Scientist: How does a binder grip a surface rich in glycine, alanine and proline, with exposed backbone, scattered hydrophobic side chains and little charge? That is the problem at this site on a ketosteroid isomerase-like protein from Actinomycetes.

The target sequence: MNATGIVEKALRAGREQDGEALAALMAPDGWIEWPFRPPGAPARMTGRARIREFLAGANGLIRFDEYRNVVIHETTDPEVVIAEYDVEGTVVASGAPFRQTVIAVFRVRDGLIESYRDYINPLPLIEVLNAT

The starting 94-residue minibinder: ELLEHIYLQLRLPSKDLNDIEVLRKLMAEKMKENIPDLPVDEFEIESVEVLSKKVGLERLIVRAGDERYKIILKKAKSPDGKPAFVNFYVSRLR

Predicted structure:
Amino acid sequence: MNATGIVEKALRAGREQDGEALAALMAPDGWIEWPFRPPGAPARMTGRARIREFLAGANGLIRFDEYRNVVIHETTDPEVVIAEYDVEGTVVASGAPFRQTVIAVFRVRDGLIESYRDYINPLPLIEVLNAT
Amino acid sequence: ELLEHIYLQLRLPSKDLNDIEVLRKLMAEKMKENIPDLPVDEFEIESVEVLSKKVGLERLIVRAGDERYKIILKKAKSPDGKPAFVNFYVSRLR
């Protein structure tokens, strides 16, 4: 399965908020980074086991309802794939709508994600944290 | 001040996940690591509000000495049920 296919599985895992499926796609020593994030949130999480634990607790504030405008860009480096998408969701505590635009940069080696740079827009999440 | 949130994670036995005294103690100790002046001996949970039982989401108001904090926490367990985790965002109340 090529890098694009692995990224498609990663996006599906994210859309379904399936941390087990996402962790299973990570290399044993792979990492996720969040260049933009609410203050205090981790900038990077290294290792499949650590990522699995983190993801088990991370997906509770927002329910994802739909990904829209999904575009997957193959690059001149066959290991590197970039995805763009819009999240439509619901704030669990209030029922308010949540929207976020994401760019994600993946490096795939040997059928597994070595690095996942998750450029979320942190502003809507900060608003949820402040309101909750 | 721009930064008012601290994200923290606890790892604990699944049997202790709903033990409020164990949780209070572990939260205070973990917060002390990131808030050096936190008076762990004066750390009290003033209120607990369940925001979603389905996803394990709660809001706590805690007092530590003269300061109060809002804690948004998420309770979870690993897929095999062991260990359990509590992830929480801490912000100081005015």

Colleague: All the structures and binding effects here come from computation, not measurement.

Scientist: The first round makes Gln9Met and Arg59Leu in the binder. Gln9 grazes target Glu53 and Phe54, and Arg59 hydrogen-bonds to the backbone of target Thr132. Would that be an upgrade?

Colleague: No, a predicted downgrade. Met9 rests against target Phe54, but Leu59 finds no lasting partner. Losing arginine's hydrogen bond may matter, though the swaps aren't separated.

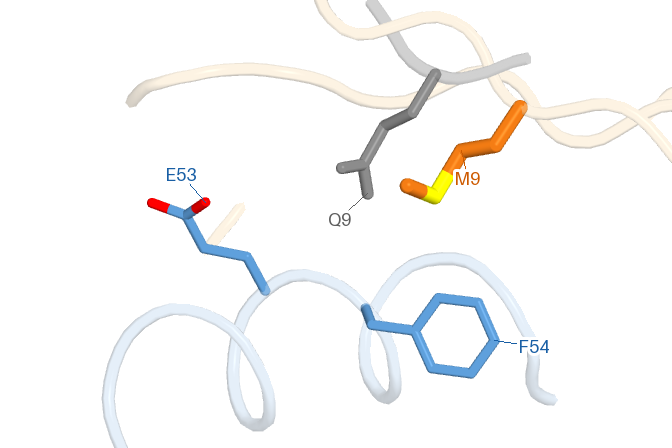
Gln9Met beside target Glu53 and Phe54, with the old side chain gray, the new one orange and target residues blue. Only one of the repeated predictions is pictured each time, with dashes for its possible hydrogen bonds; only those that persist from model to model count as bonds in the text.

Scientist: Take Tyr7Gln with Arg59Thr. Tyr7, on the binder's first strand, lies against target Ala41, Pro42 and Phe54, and Arg59 bonds to target Thr132. Has binding improved?

Colleague: No, predicted binding declines sharply, and the binder has no reliable placement. Plausibly glutamine is too polar for that patch or threonine too short to reach.

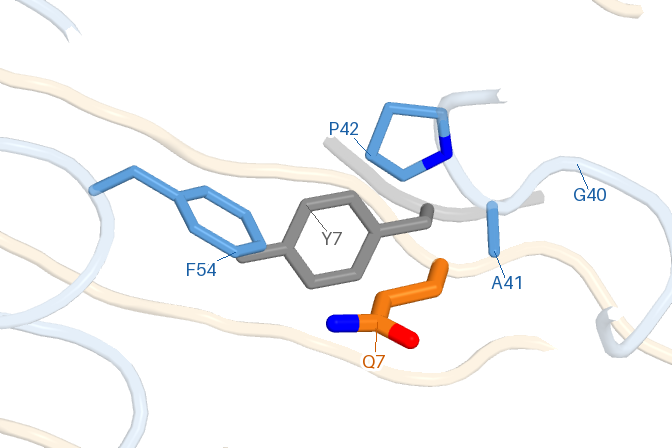
Tyr7Gln with target Gly40, Ala41, Pro42 and Phe54.

Scientist: Binder Lys70, on the fourth strand, touches target Thr132 and hydrogen-bonds to the backbone of Leu129 and Asn130. Is Lys70Thr an improvement?

Colleague: No, a large predicted regression, with no trustworthy bound arrangement. Lysine probably caps the free carbonyls at the end of that target helix, which threonine is too short to do.

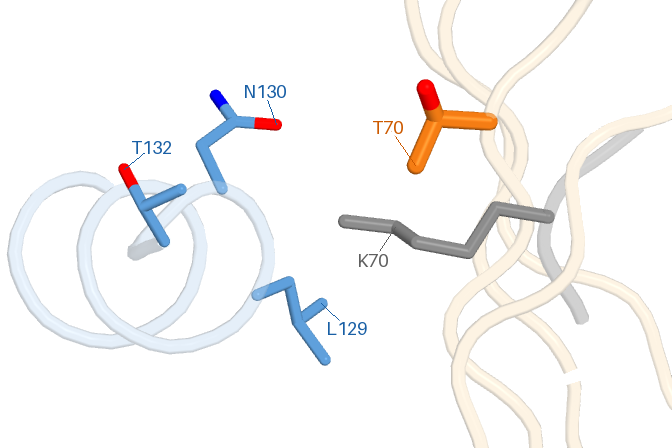
Lys70Thr with target Leu129, Asn130 and Thr132.

Scientist: On the binder's fifth strand, Asn87 bonds to the backbone of target Gly57, and Tyr89 touches target Leu129. With Asn87Gln and Tyr89Trp, should we expect improvement?

Colleague: Yes, improvement is expected, and this becomes the current lead. Gln87 bonds to the backbone of target Phe54 and Ala58, while Trp89 spans target Leu61 and Leu129. Longer reach and a broader ring may both help.

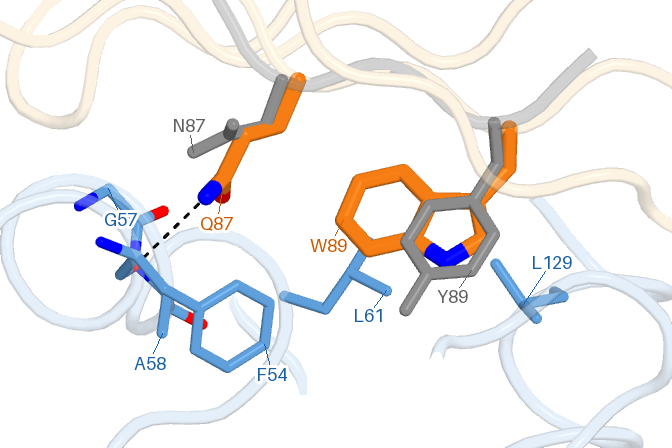
Asn87Gln and Tyr89Trp with target Phe54, Gly57, Ala58, Leu61 and Leu129.

Scientist: Val55, in a binder loop, sits against target Gly60 and Val92. Is the effect of Val55Phe on affinity positive, negative or null?

Colleague: Negative, as modelled. Phenylalanine keeps the same partners, and binder Lys74 even gains a bond to the backbone of target Asn59, so the contacts don't explain the drop.

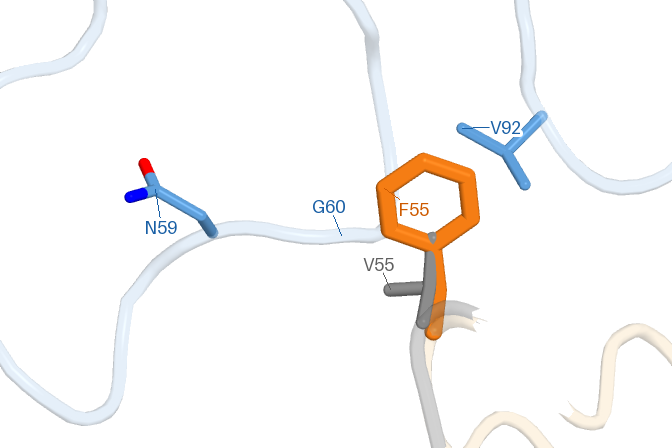
Val55Phe with target Asn59, Gly60 and Val92.

Scientist: Leu51, on the binder's second strand, touches target Ala93. Is Leu51Val worth pursuing?

Colleague: No, it is predicted to bind worse. Valine still meets Ala93, but being shorter it may cover that methyl group less well.

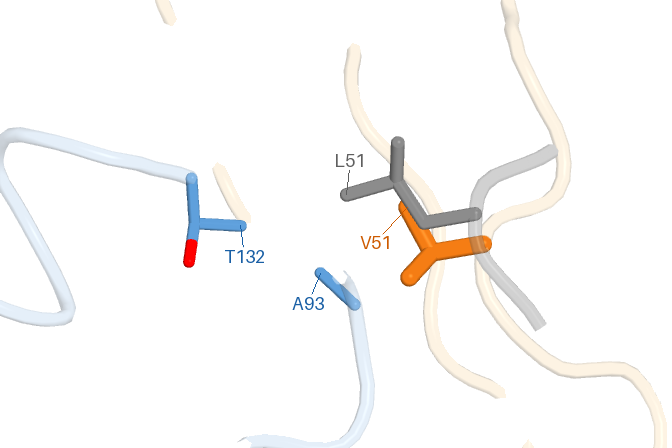
Leu51Val with target Ala93 and Thr132.

Scientist: Suppose we swap in Gln87Glu, where the binder's amide bonds to the backbone of target Phe54 and Ala58. An upgrade?

Colleague: No, more of a wash in the predictions, so Gln87 stays. Glutamate cannot donate to carbonyls, but it touches target Ala58 and bonds to the backbone of Asn59, perhaps compensating.

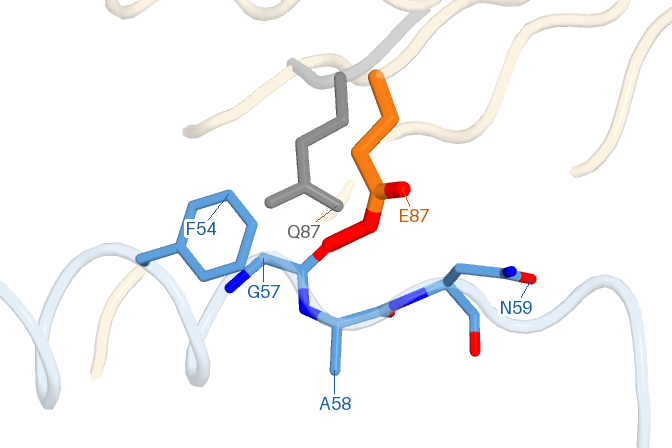
Gln87Glu with target Phe54, Gly57, Ala58 and Asn59.

Scientist: In the current lead, Lys70 bonds to the backbone of target Leu129 and touches Thr132. Does Lys70Arg improve binding?

Colleague: No, computed binding declines. Arginine also bonds to the backbone of target Asn130, but binder Ile72 loses target Leu129, and binder Pro79 loses target Glu20 and Arg52. The bulkier tip may shift the fit.

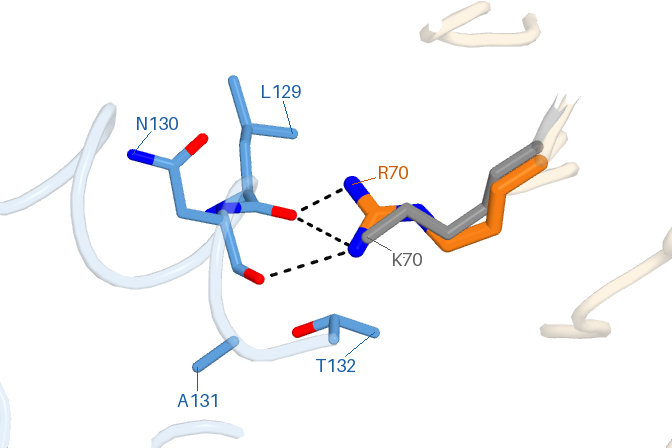
Lys70Arg with target Leu129, Asn130, Ala131 and Thr132.

Scientist: Binder His5, in a loop, touches target Leu129 and Asn130, and binder Tyr7 covers target Ala41, Pro42 and Phe54. Is His5Trp with Tyr7Leu an improvement?

Colleague: Yes, a predicted improvement, and both carry forward. Trp5 keeps target Leu129 and hydrogen-bonds to Asn130, while Leu7 keeps target Phe54. Both make backbone-to-backbone bonds with target Gly40, suggesting that the binder's strand edge now pairs with that loop.

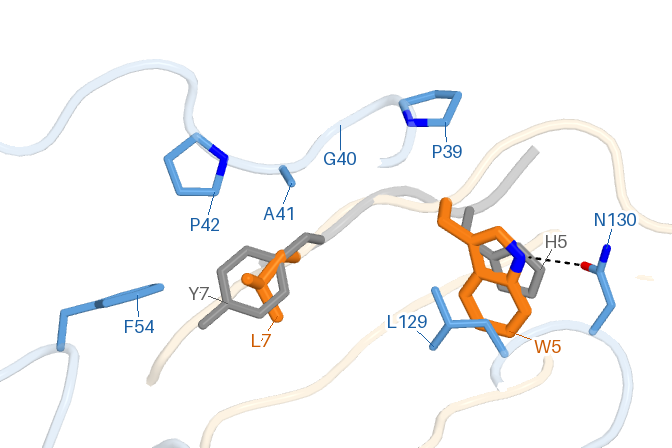
His5Trp and Tyr7Leu with target Gly40, Phe54, Leu129 and Asn130.

Scientist: Binder Trp5 has those contacts, and Phe85, on the fifth strand, lies against target Glu53 and Ala56. Should we expect gains from Trp5Ser with Phe85Ser?

Colleague: No, expect no meaningful change, so the current lead stands. Ser85 only brushes target Gly57, but Ser5 keeps the Gly40 pairing and bonds to the backbone of target Pro39. That may offset losing the rings.

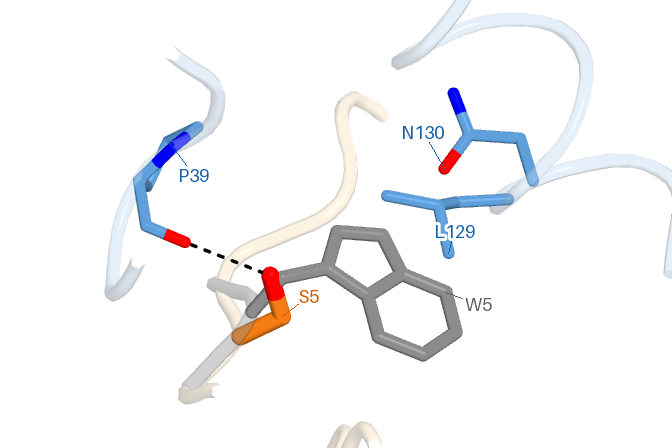
Trp5Ser with target Pro39, Leu129 and Asn130.

Scientist: Binder Arg11 forms a salt bridge with target Glu53, and Leu57, on the third strand, touches target Gly60 and Val92. What is the effect of Arg11Tyr with Leu57Phe?

Colleague: Negative for predicted affinity. Tyr11 has no stable partner, Phe57 trades target Val92 for Leu61, and binder Leu7 slips off target Gly40 and Phe54. The lost charge pair is a plausible cause, but so is the shifted strand.

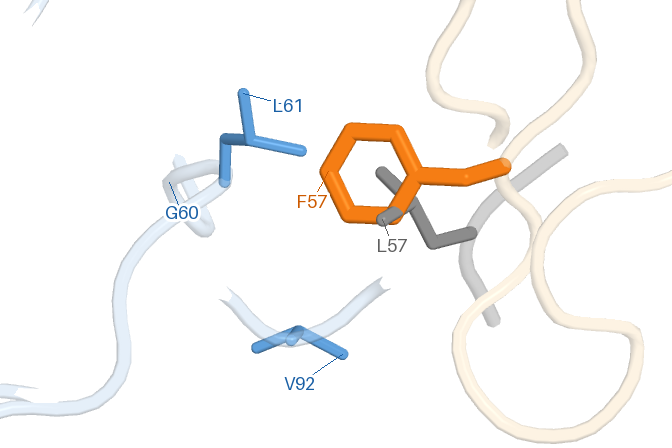
Leu57Phe with target Gly60, Leu61 and Val92.

Scientist: Is Phe85Tyr worth pursuing, where the binder's ring rests on target Glu53 and Ala56?

Colleague: Yes, it is predicted to bind better and becomes the current lead. The ring keeps both partners, and the new hydroxyl bonds to Glu53, the likely source of the gain. Binder Trp89 also reaches target Leu125.

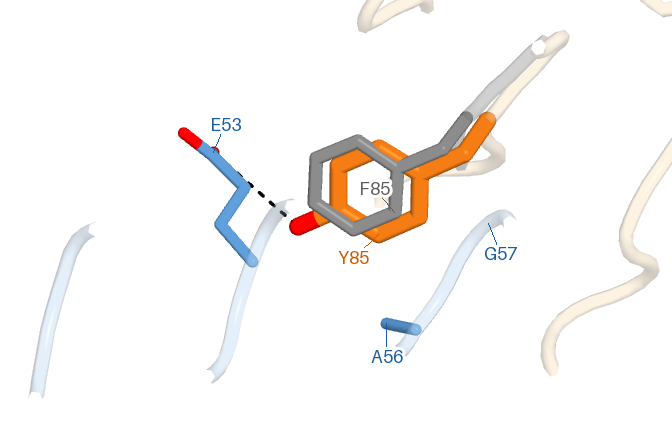
Phe85Tyr with target Glu53, Ala56 and Gly57.

Scientist: Binder Glu4, in a loop, skims target Pro39, and Ile6, on the first strand, lies against target Gly40. Would Glu4Tyr with Ile6Val be an upgrade?

Colleague: No, a large predicted downgrade. Tyr4 makes no lasting contact, Val6 only grazes target Pro39 and Gly40, and binder Trp89 loses target Leu125. The fit against that loop may loosen.

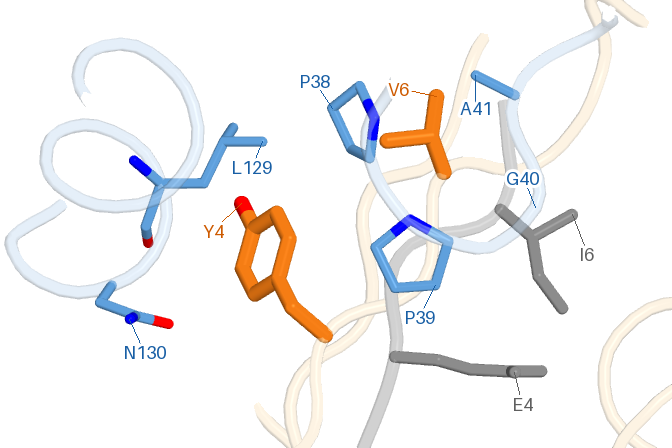
Ile6Val and Glu4Tyr with target Pro38, Pro39, Gly40 and Ala41.

Scientist: And Glu4Tyr alone, replacing that light touch on target Pro39? Has binding improved?

Colleague: No, modelled binding declines, though less steeply, suggesting that Ile6Val added damage. Tyr4 settles on Pro39, but binder Ile6, Leu7 and Trp89 lose target Gly40, Pro42 and Leu125 respectively. The ring may displace its neighbours.

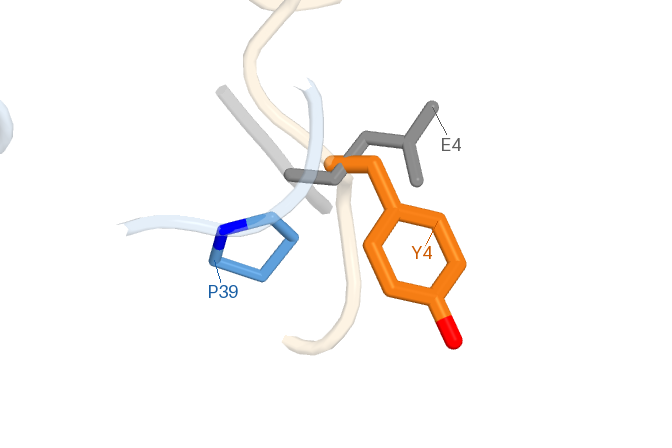
Glu4Tyr with target Pro39.

Scientist: Does Leu51Thr, at the binder's contact with target Ala93, represent an improvement?

Colleague: No, a predicted regression. Threonine hardly reaches Ala93, and binder Tyr85 loses its bond to target Glu53. Together with valine, this suggests that leucine's length matters.

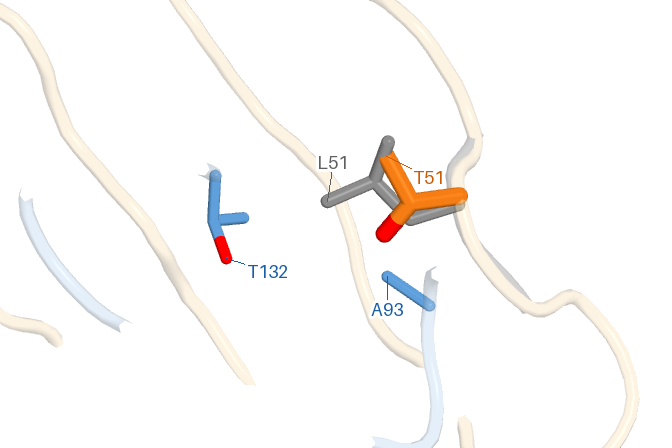
Leu51Thr with target Ala93 and Thr132.

Scientist: Binder Leu2, in a loop, touches target Asn130, while Glu4 skims target Pro39. With Leu2Val and Glu4Tyr, should we expect improvement?

Colleague: No, expect a decline. Val2 loses its hold, and Tyr4 only brushes target Pro39 and Asn130. Binder Ile6, Tyr85 and Trp89 also lose contacts. Glu4Tyr is unfavorable alone, so valine's share is unclear.

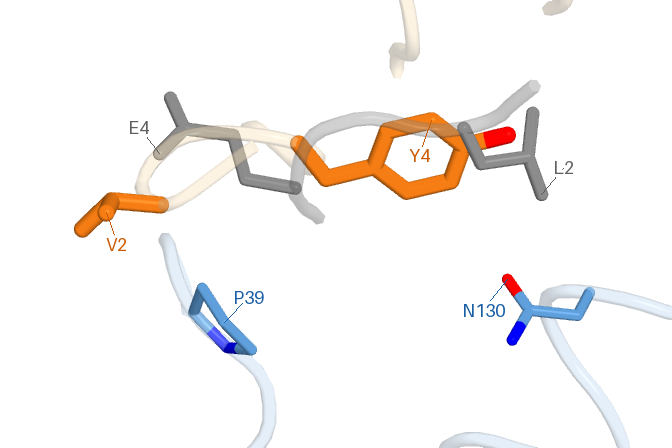
Glu4Tyr and Leu2Val with target Pro39 and Asn130.

Scientist: Which design comes out best?

Colleague: The one carrying His5Trp, Tyr7Leu, Phe85Tyr, Asn87Gln and Tyr89Trp. It is predicted to bind far better than the start, with a confidently modelled interface.

Its sequence: ELLEWILLQLRLPSKDLNDIEVLRKLMAEKMKENIPDLPVDEFEIESVEVLSKKVGLERLIVRAGDERYKIILKKAKSPDGKPAYVQFWVSRLR

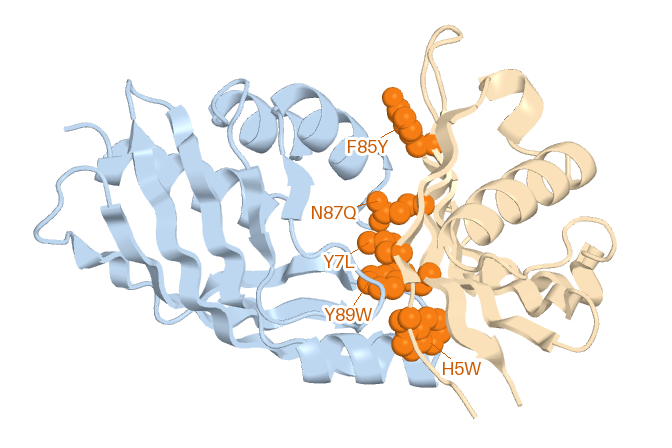
The whole final complex, with the target pale blue, the binder pale orange and side chains that differ from the start as orange spheres.

Scientist: So what does this target want from a binder?

Colleague: The predictions favor hydrogen bonds to its exposed backbone. Binder Lys70 and Arg59 serve the helix end from target Leu129 to Thr132, Gln87 and Lys74 serve target Phe54 and Ala58, and the backbone at binder positions 5 and 7 pairs with target Gly40. Target Glu53 suits binder Arg11 and Tyr85.

They also favor well-sized hydrophobic groups: binder Trp89 across target Leu61, Leu125 and Leu129, Leu7 on target Phe54, Ile6 on target Gly40, Leu51 on target Ala93, and Val55 and Leu57 by target Val92. Glutamate is tolerated at binder position 87, as are paired serines at 5 and 85.

They disfavor threonine or arginine at binder position 70, shorter side chains at 51, Phe55 and Tyr4. Replacing Arg11 or Arg59, shortening Ile6 or putting glutamine at 7 also looks risky, though those swaps appear only in pairs.